The target is holo-[acyl-carrier-protein] synthase from Actinomycetota: MIIGVGIDVVDIARFEQTLVRTPSLLQRLFTPEEQDLGIASLAARFAAKEALAKSLGAPVGLHWTDARVVTDADGKPSLEIGGTVQSRARDLGVDSFHVSLSHDAGVASAVVIAEG

The starting design, our first reference, is an 83-residue minibinder: SNLKKEAYNEEPAEIYWKIAQKIIDEYIKEAEKMGLSEEKLKEMRKDMENLLDNVKEEAKEEGVRKIFKFFKDDVKLIFKSFF

A model of the two together, with the target as the first chain:
């Protein structure tokens, strides 16, 4: 059963400017494992975290580092969740997520489907 | 003279930066109401004021209105990043 869907779109160059202007955002928005990624990948992961929050009803109190995108040996993305995100998912009856990421034409995008 | 043909008069940049400071003060007040610790409030203010300093410099090369829009977006993200 689909419980929620979220989509987000991020201008990669604009996102880079944001991180340049405010470097502390890197560690507040991303786990240490994510922080070495290139800017297009960071923008896509930011989009994924925004889409994830929307799929859960955009509640207050979701911590940015309680979710990250991980890839398997084939390069397929999935969401690793914990903490505040896991608690919200449990409250809504969500037991799995689907994620798709893309970047092209200077834009990063993500879709998240929450299932329960 | 062709004053009507000249570009629309921009508001002085000084007005935008006064508004920007008020926006920072309001976010700090809201974060305090939401229970952010004094140490985190200082960190948030520092990040927001550093952002303001950076965008003031950028506005010398870019349009003030465009840069002010980016300031508003970025200051909101800074606020959200503490929660």
């Amino acid at each position: 059963m689909i419980i929620g869907v979220g989509i987000d779109v991020v201008d990669i160059a604009r996102f880079e400017q944001t991180l340049v202007r405010t470097p502390s955002l890197l560690q507040r928005l991303f786990t240490p494992e994510e922080q070495d990624l290139g800017i297009a990948s960071l923008a896509a992961r930011f989009a994924a975290k925004e889409a994830l929050a929307k799929s859960l009803g955009a509640p207050v109190g979701l911590h940015w580092t309680d979710a990250r995108v991980v890839t398997d040996a084939d390069g397929k993305p999935s969401l690793e969740i914990g903490g505040t995100v896991q608690s919200r998912a449990r409250d809504l009856g969500v037991d799995s997520f689907h994620v798709s990421l893309s970047h092209d034409a200077g834009v990063a995008s993500a879709v998240v489907i929450a299932e329960g | 003279s062709n004053l009507k043909k000249e570009a629309y008069n921009e508001e002085p940049a000084e007005i935008y930066w006064k508004i920007a400071q008020k926006i920072i003060d309001e976010y700090i007040k809201e974060a305090e109401k939401m229970g952010l610790s004094e140490e985190k409030l200082k960190e948030m203010r520092k990040d927001m004021e550093n952002l303001l300093d950076n965008v003031k410099e950028e506005a010398k090369e870019e349009g003030v209105r465009k840069i002010f829009k980016f300031f508003k977006d970025d200051v909101k993200l800074i606020f959200k990043s503490f929660f």

The site is mostly helical. The target presents arginines R14, R21 and R28, polar Q17, T18, T22 and S24, hydrophobic L25, L29, F46 and W64, and acidic E50, which the binder faces with its third and fourth helices. All structures and binding outcomes here are predictions from modelling, not measurements.

Problem: What does D47->S/D74->Y, on binder helices 3 and 4, do?

Solution: It is predicted to be very damaging. In the reference, D47 forms a salt bridge with target R28 and D74 with target R21. The mutant cannot be placed reliably, plausibly because it gives up negative charge beside these arginines, though neither mutation can be blamed alone.

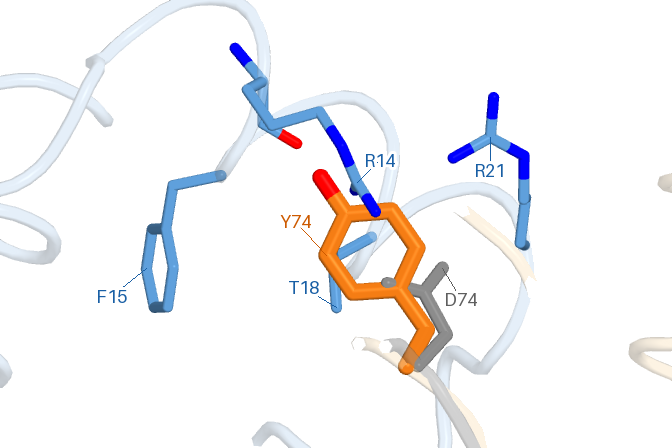
D74->Y overlaid on the reference pose near target R14, F15, T18 and R21, with the old side chain gray, the new one orange and target residues blue. These views use one predicted model apiece and draw its polar contacts as dashes; only those that persist from model to model count as bonds in the text.

Problem: How does S81->Y, near the end of binder helix 4, fare?

Solution: The modelled interaction gets much weaker. Serine lies against target R28 and hydrogen-bonds to it. Tyrosine yields no dependable binding arrangement, which suggests that its ring needs more room than this position offers.

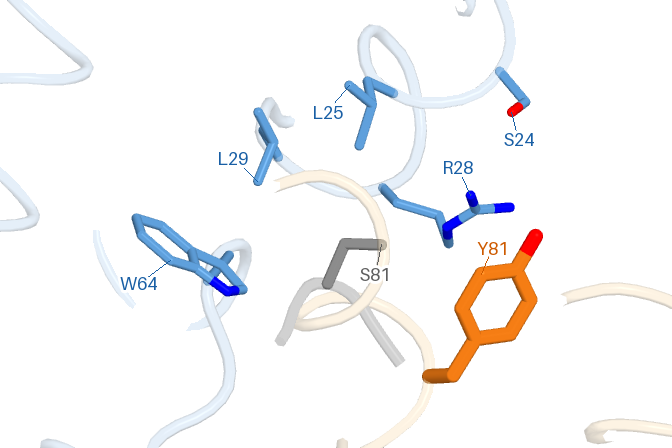
S81->Y overlaid on the reference pose, with target S24, L25, R28, L29 and W64.

Problem: What about K80->Y, one binder residue earlier?

Solution: This is predicted to weaken binding. The backbone hydrogen bond with target W64 survives, but neutral tyrosine cannot replace lysine's salt bridge to target E50, the likely source of the cost.

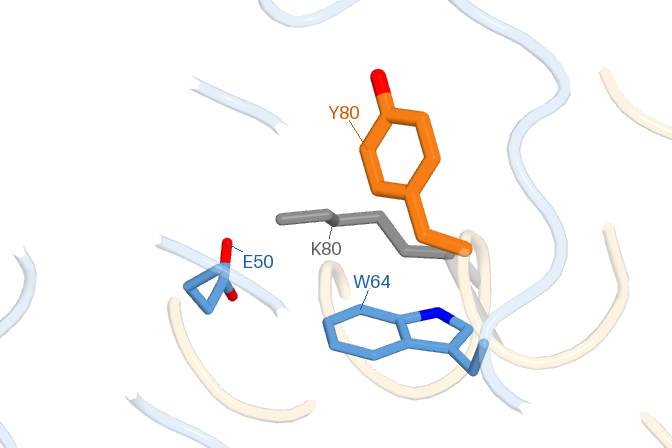
K80->Y beside target E50 and W64.

Problem: Back at binder position 81, what comes of S81->Q?

Solution: Binding is predicted to weaken sharply. Glutamine could in principle hydrogen-bond to target R28 as serine does, yet no convincing complex emerges. Together with the tyrosine result, this points to a need for a small side chain.

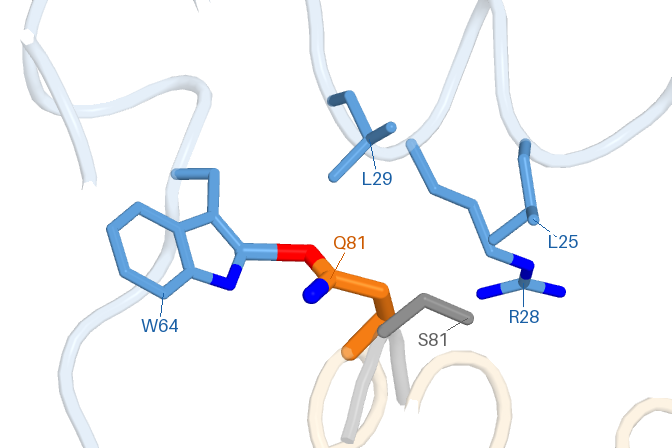
S81->Q with target L25, R28, L29 and W64.

Problem: How does the binder respond to F82->D at the tip of helix 4?

Solution: The mutation is predicted to be highly damaging. Phenylalanine rests against target R28, and with aspartate the binder's placement becomes uncertain. An acid near an arginine sounds attractive, but it apparently cannot substitute for the ring's broad surface.

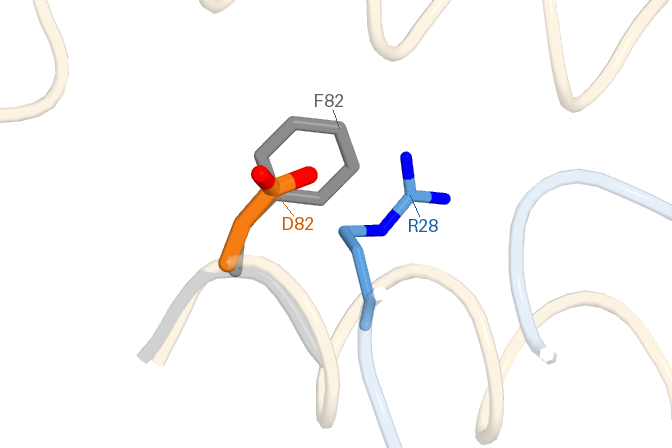
F82->D overlaid on the reference pose beside target R28.

Problem: What happens with E43->I/L51->F, both on binder helix 3?

Solution: The modelled interaction gets weaker. E43 forms a salt bridge with target R28, which isoleucine only grazes, while F51 leans on target R21 as leucine does. The lost charge pair is the likelier cause, although the mutations are not tested separately.

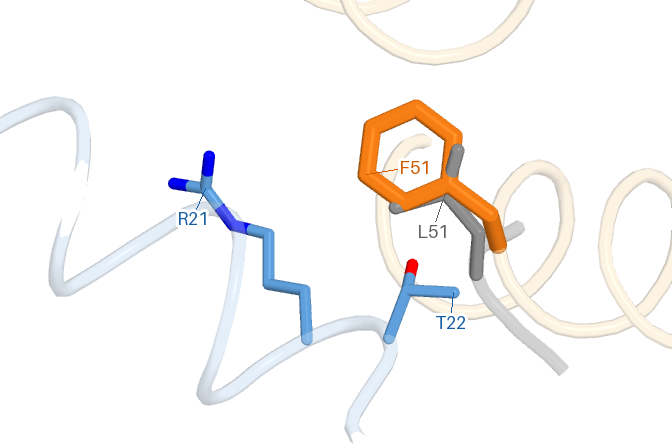
L51->F with target R21 and T22.

Problem: What is the effect of D74->L/L77->Y on binder helix 4?

Solution: The pair is predicted to weaken binding greatly. D74 normally bonds to target T18 and R21, and L77 nestles among target L25, L29, F46 and W64. The mutant has no trustworthy pose, so lost polar bonds and a crowded pocket both remain possible explanations.

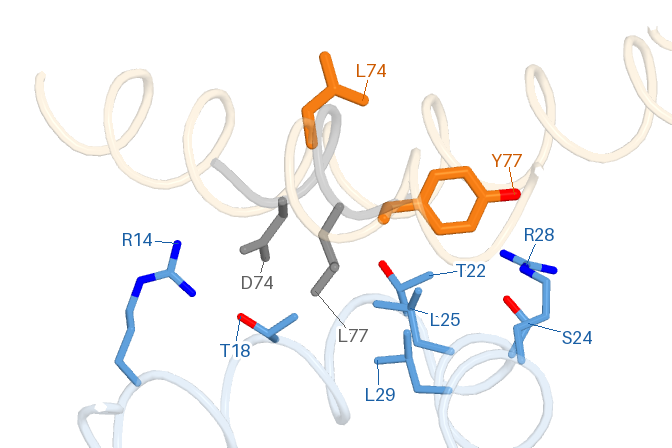
D74->L/L77->Y overlaid on the reference pose, with target R14, T18, T22, S24, L25, R28 and L29.

Problem: How does D47->Q on binder helix 3 compare with the reference?

Solution: The modelled interaction is far weaker. Glutamine keeps the hydrogen bond to target S24 but loses the salt bridge to R28 and the contact with T22. Binder K40 also ends up near target R28, so repulsion may add to the loss.

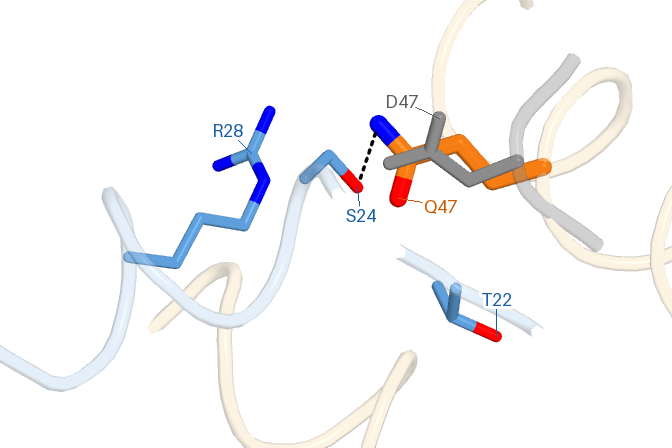
D47->Q with target T22, S24 and R28.

Problem: What does K80->R do on binder helix 4?

Solution: It is predicted to be advantageous, and this mutant becomes the reference. Arginine preserves the salt bridge to target E50 and the backbone hydrogen bond with W64, and now also lies against that tryptophan. Its flat, charged tip may suit a spot that has acidic and aromatic neighbours.

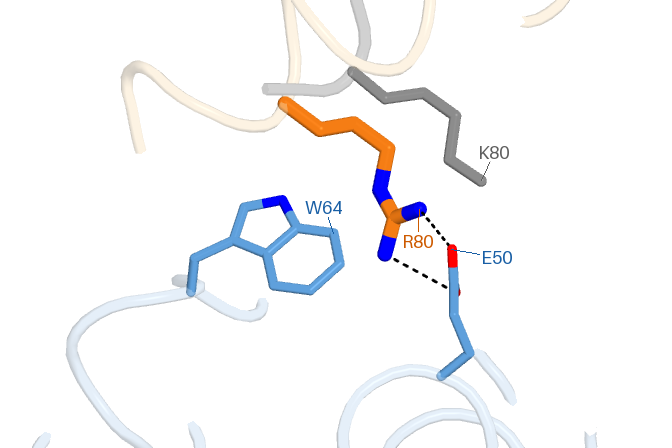
K80->R beside target E50 and W64.

Problem: How does I78->M, on the same binder helix, turn out?

Solution: It is predicted to be severely damaging. Isoleucine touches target T22 and L25, whereas methionine keeps only T22, and binder D47 loses its own contact with that threonine. Shape seems to matter here as well as hydrophobicity.

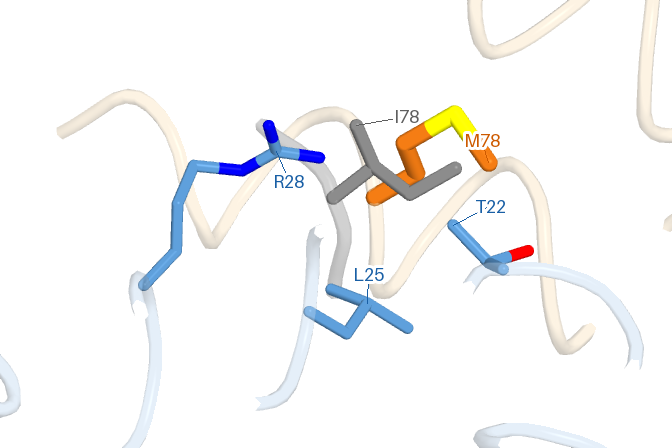
I78->M with target T22, L25 and R28.

Problem: What follows from Q21->E/K69->E, on binder helices 2 and 4?

Solution: The modelled interaction gets stronger, and both mutations join the reference. Neither position touches the target consistently, before or after, so contacts do not explain the gain. A more negative binder may simply complement the arginine-rich site.

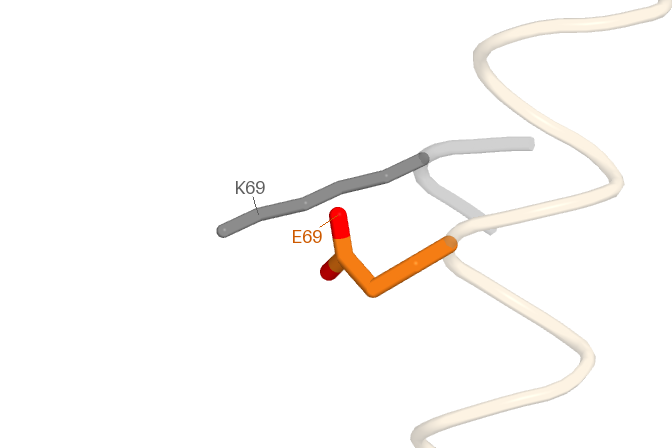
K69->E, with no target residue close enough to be drawn.

Problem: Returning to binder position 78, what does I78->V do?

Solution: Predicted binding falls steeply. The shorter valine retains target L25 but not T22, and the binder shifts. Its E58, L77 and R80 gain contacts with target R14, F15 and F46, respectively, while its D47 lets go of target T22 and S24, and its L51 of target R21. Isoleucine appears to help seat both helices.

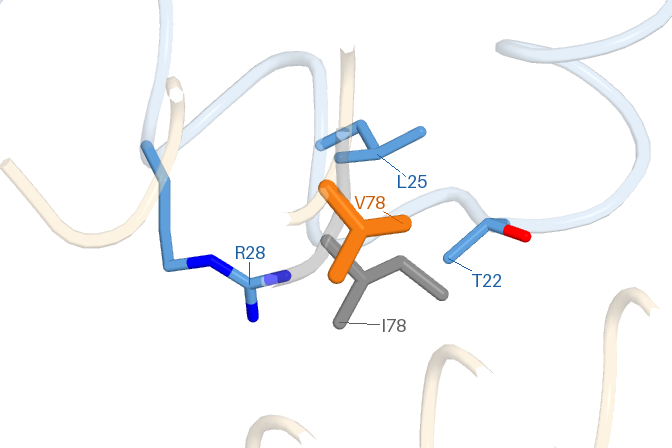
I78->V with target T22, L25 and R28.

Problem: What about A7->E/R80->K, on binder helices 1 and 4?

Solution: This combination is predicted to be very damaging. Position 7 has no lasting target contact, and lysine here keeps arginine's interactions with target E50 and W64, packing included, so that packing alone cannot explain arginine's earlier advantage. Binder F70 loses touch with target R21, but the contacts hardly account for so large a drop.

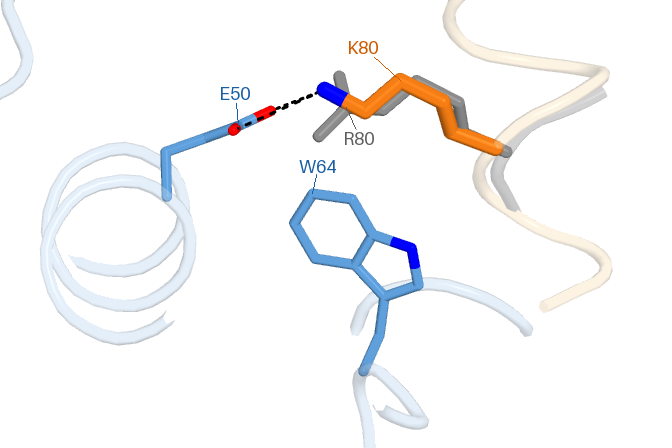
R80->K beside target E50 and W64.

Problem: How does L77->R on binder helix 4 fare?

Solution: The modelled interaction gets much weaker. Of leucine's hydrophobic partners, arginine keeps target F46 and loses L25, L29 and W64. It also brings positive charge close to target R14. A new hydrogen bond to target T18 and a contact between binder M34 and target V60 evidently do not compensate.

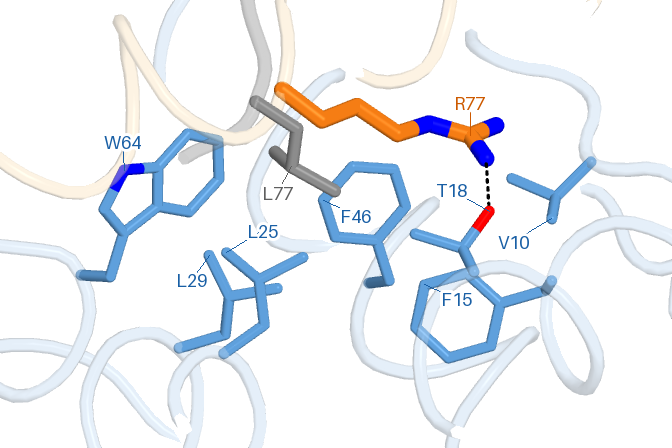
L77->R among target V10, F15, T18, L25, L29, F46 and W64.

Problem: What comes of F82->S at the end of that helix?

Solution: It is predicted to weaken binding. Serine trades the ring's packing against target R28 for a hydrogen bond, while binder S81 loses its own bond to that arginine. Binder D47 also leaves target T22, though binder M34 reaches target V60. As with aspartate, a small polar group seems a poor replacement for the ring.

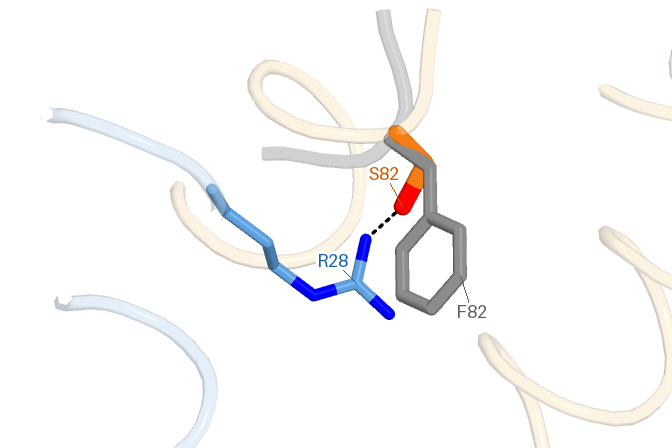
F82->S beside target R28.

Problem: What is the effect of F70->E, earlier in binder helix 4?

Solution: It is predicted to strengthen binding and is carried into the reference. Phenylalanine lies against target R14 and R21. Glutamate forms salt bridges with them, keeping the packing and backbone hydrogen bond at R14. Binder V55 now meets target R21 and binder E58 bonds to target Q17, although binder D73 loses its bridge to target R14. Charge pairing probably serves this spot better than a ring.

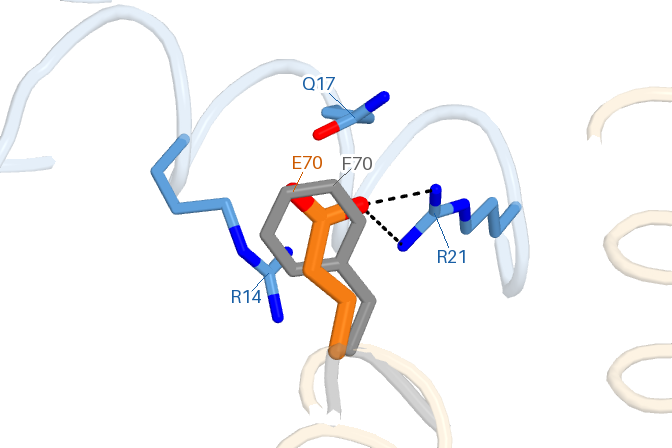
F70->E with target R14, Q17 and R21.

Problem: At the same binder position, what does E70->G do?

Solution: The mutation is predicted to be damaging. Only the backbone hydrogen bond with target R14 remains, which supports a role for glutamate's side chain. Glycine may also make the helix less stable.

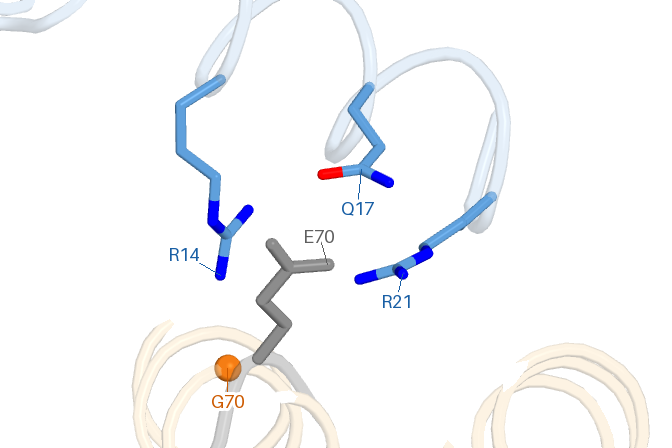
E70->G with target R14, Q17 and R21.

Problem: How does D74->E on binder helix 4 compare?

Solution: It is predicted to be tolerated, with about the same binding, and the reference keeps D74. Either acid pairs with target R14 and R21 and hydrogen-bonds to T18. Binder E43, E58 and E70 lose bonds to target R28, Q17 and R14, respectively (a backbone hydrogen bond for E70), with little apparent cost.

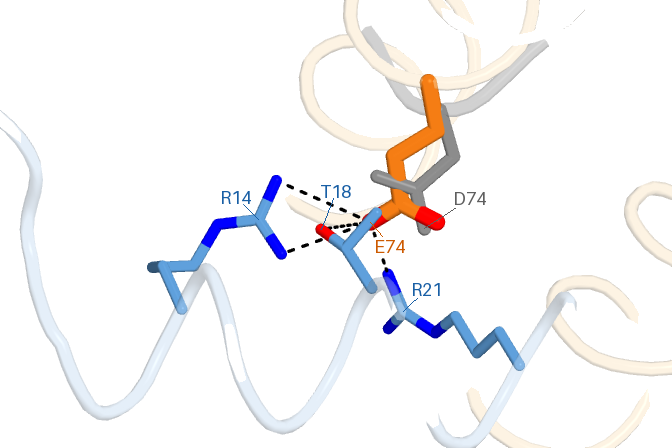
D74->E with target R14, T18 and R21.

The best design in the series carries Q21->E/K69->E/F70->E/K80->R and is predicted to bind far more strongly than the start: SNLKKEAYNEEPAEIYWKIAEKIIDEYIKEAEKMGLSEEKLKEMRKDMENLLDNVKEEAKEEGVRKIFEEFKDDVKLIFRSFF

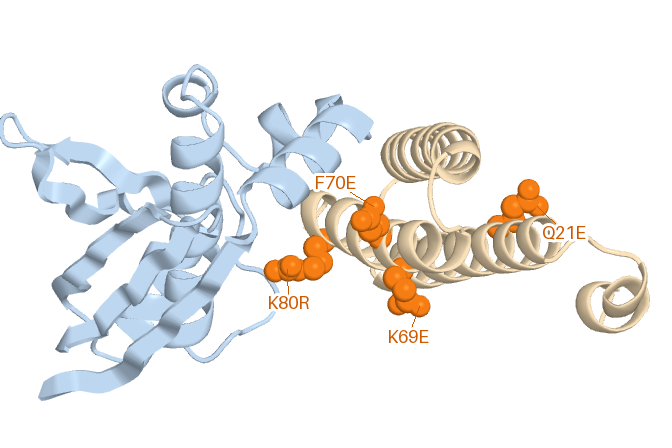
The final complex, with the target pale blue, the binder pale orange and side chains that differ from the start as orange spheres.

So what does this target want? The predictions favor a closely fitted hydrophobic centre: binder L77 among target L25, L29, F46 and W64, and binder I78 across target T22 and L25. Next to it, they favor arginine at binder position 80 for target E50 and W64, and a small serine at 81 and phenylalanine at 82 against target R28.

Around that centre, the predictions favor acids facing the target's arginines. Binder E43 and D47 pair with target R28, binder E58 with target R21, and binder E70 and either acid at 74 with target R14 and R21. Extra negative charge outside the interface may help too. The changes to avoid, by these predictions, are removing the interface acids, putting positive charge at binder position 77, reshaping 78, dropping the charge at 80, enlarging 81 and swapping the ring at 82 for a small polar side chain.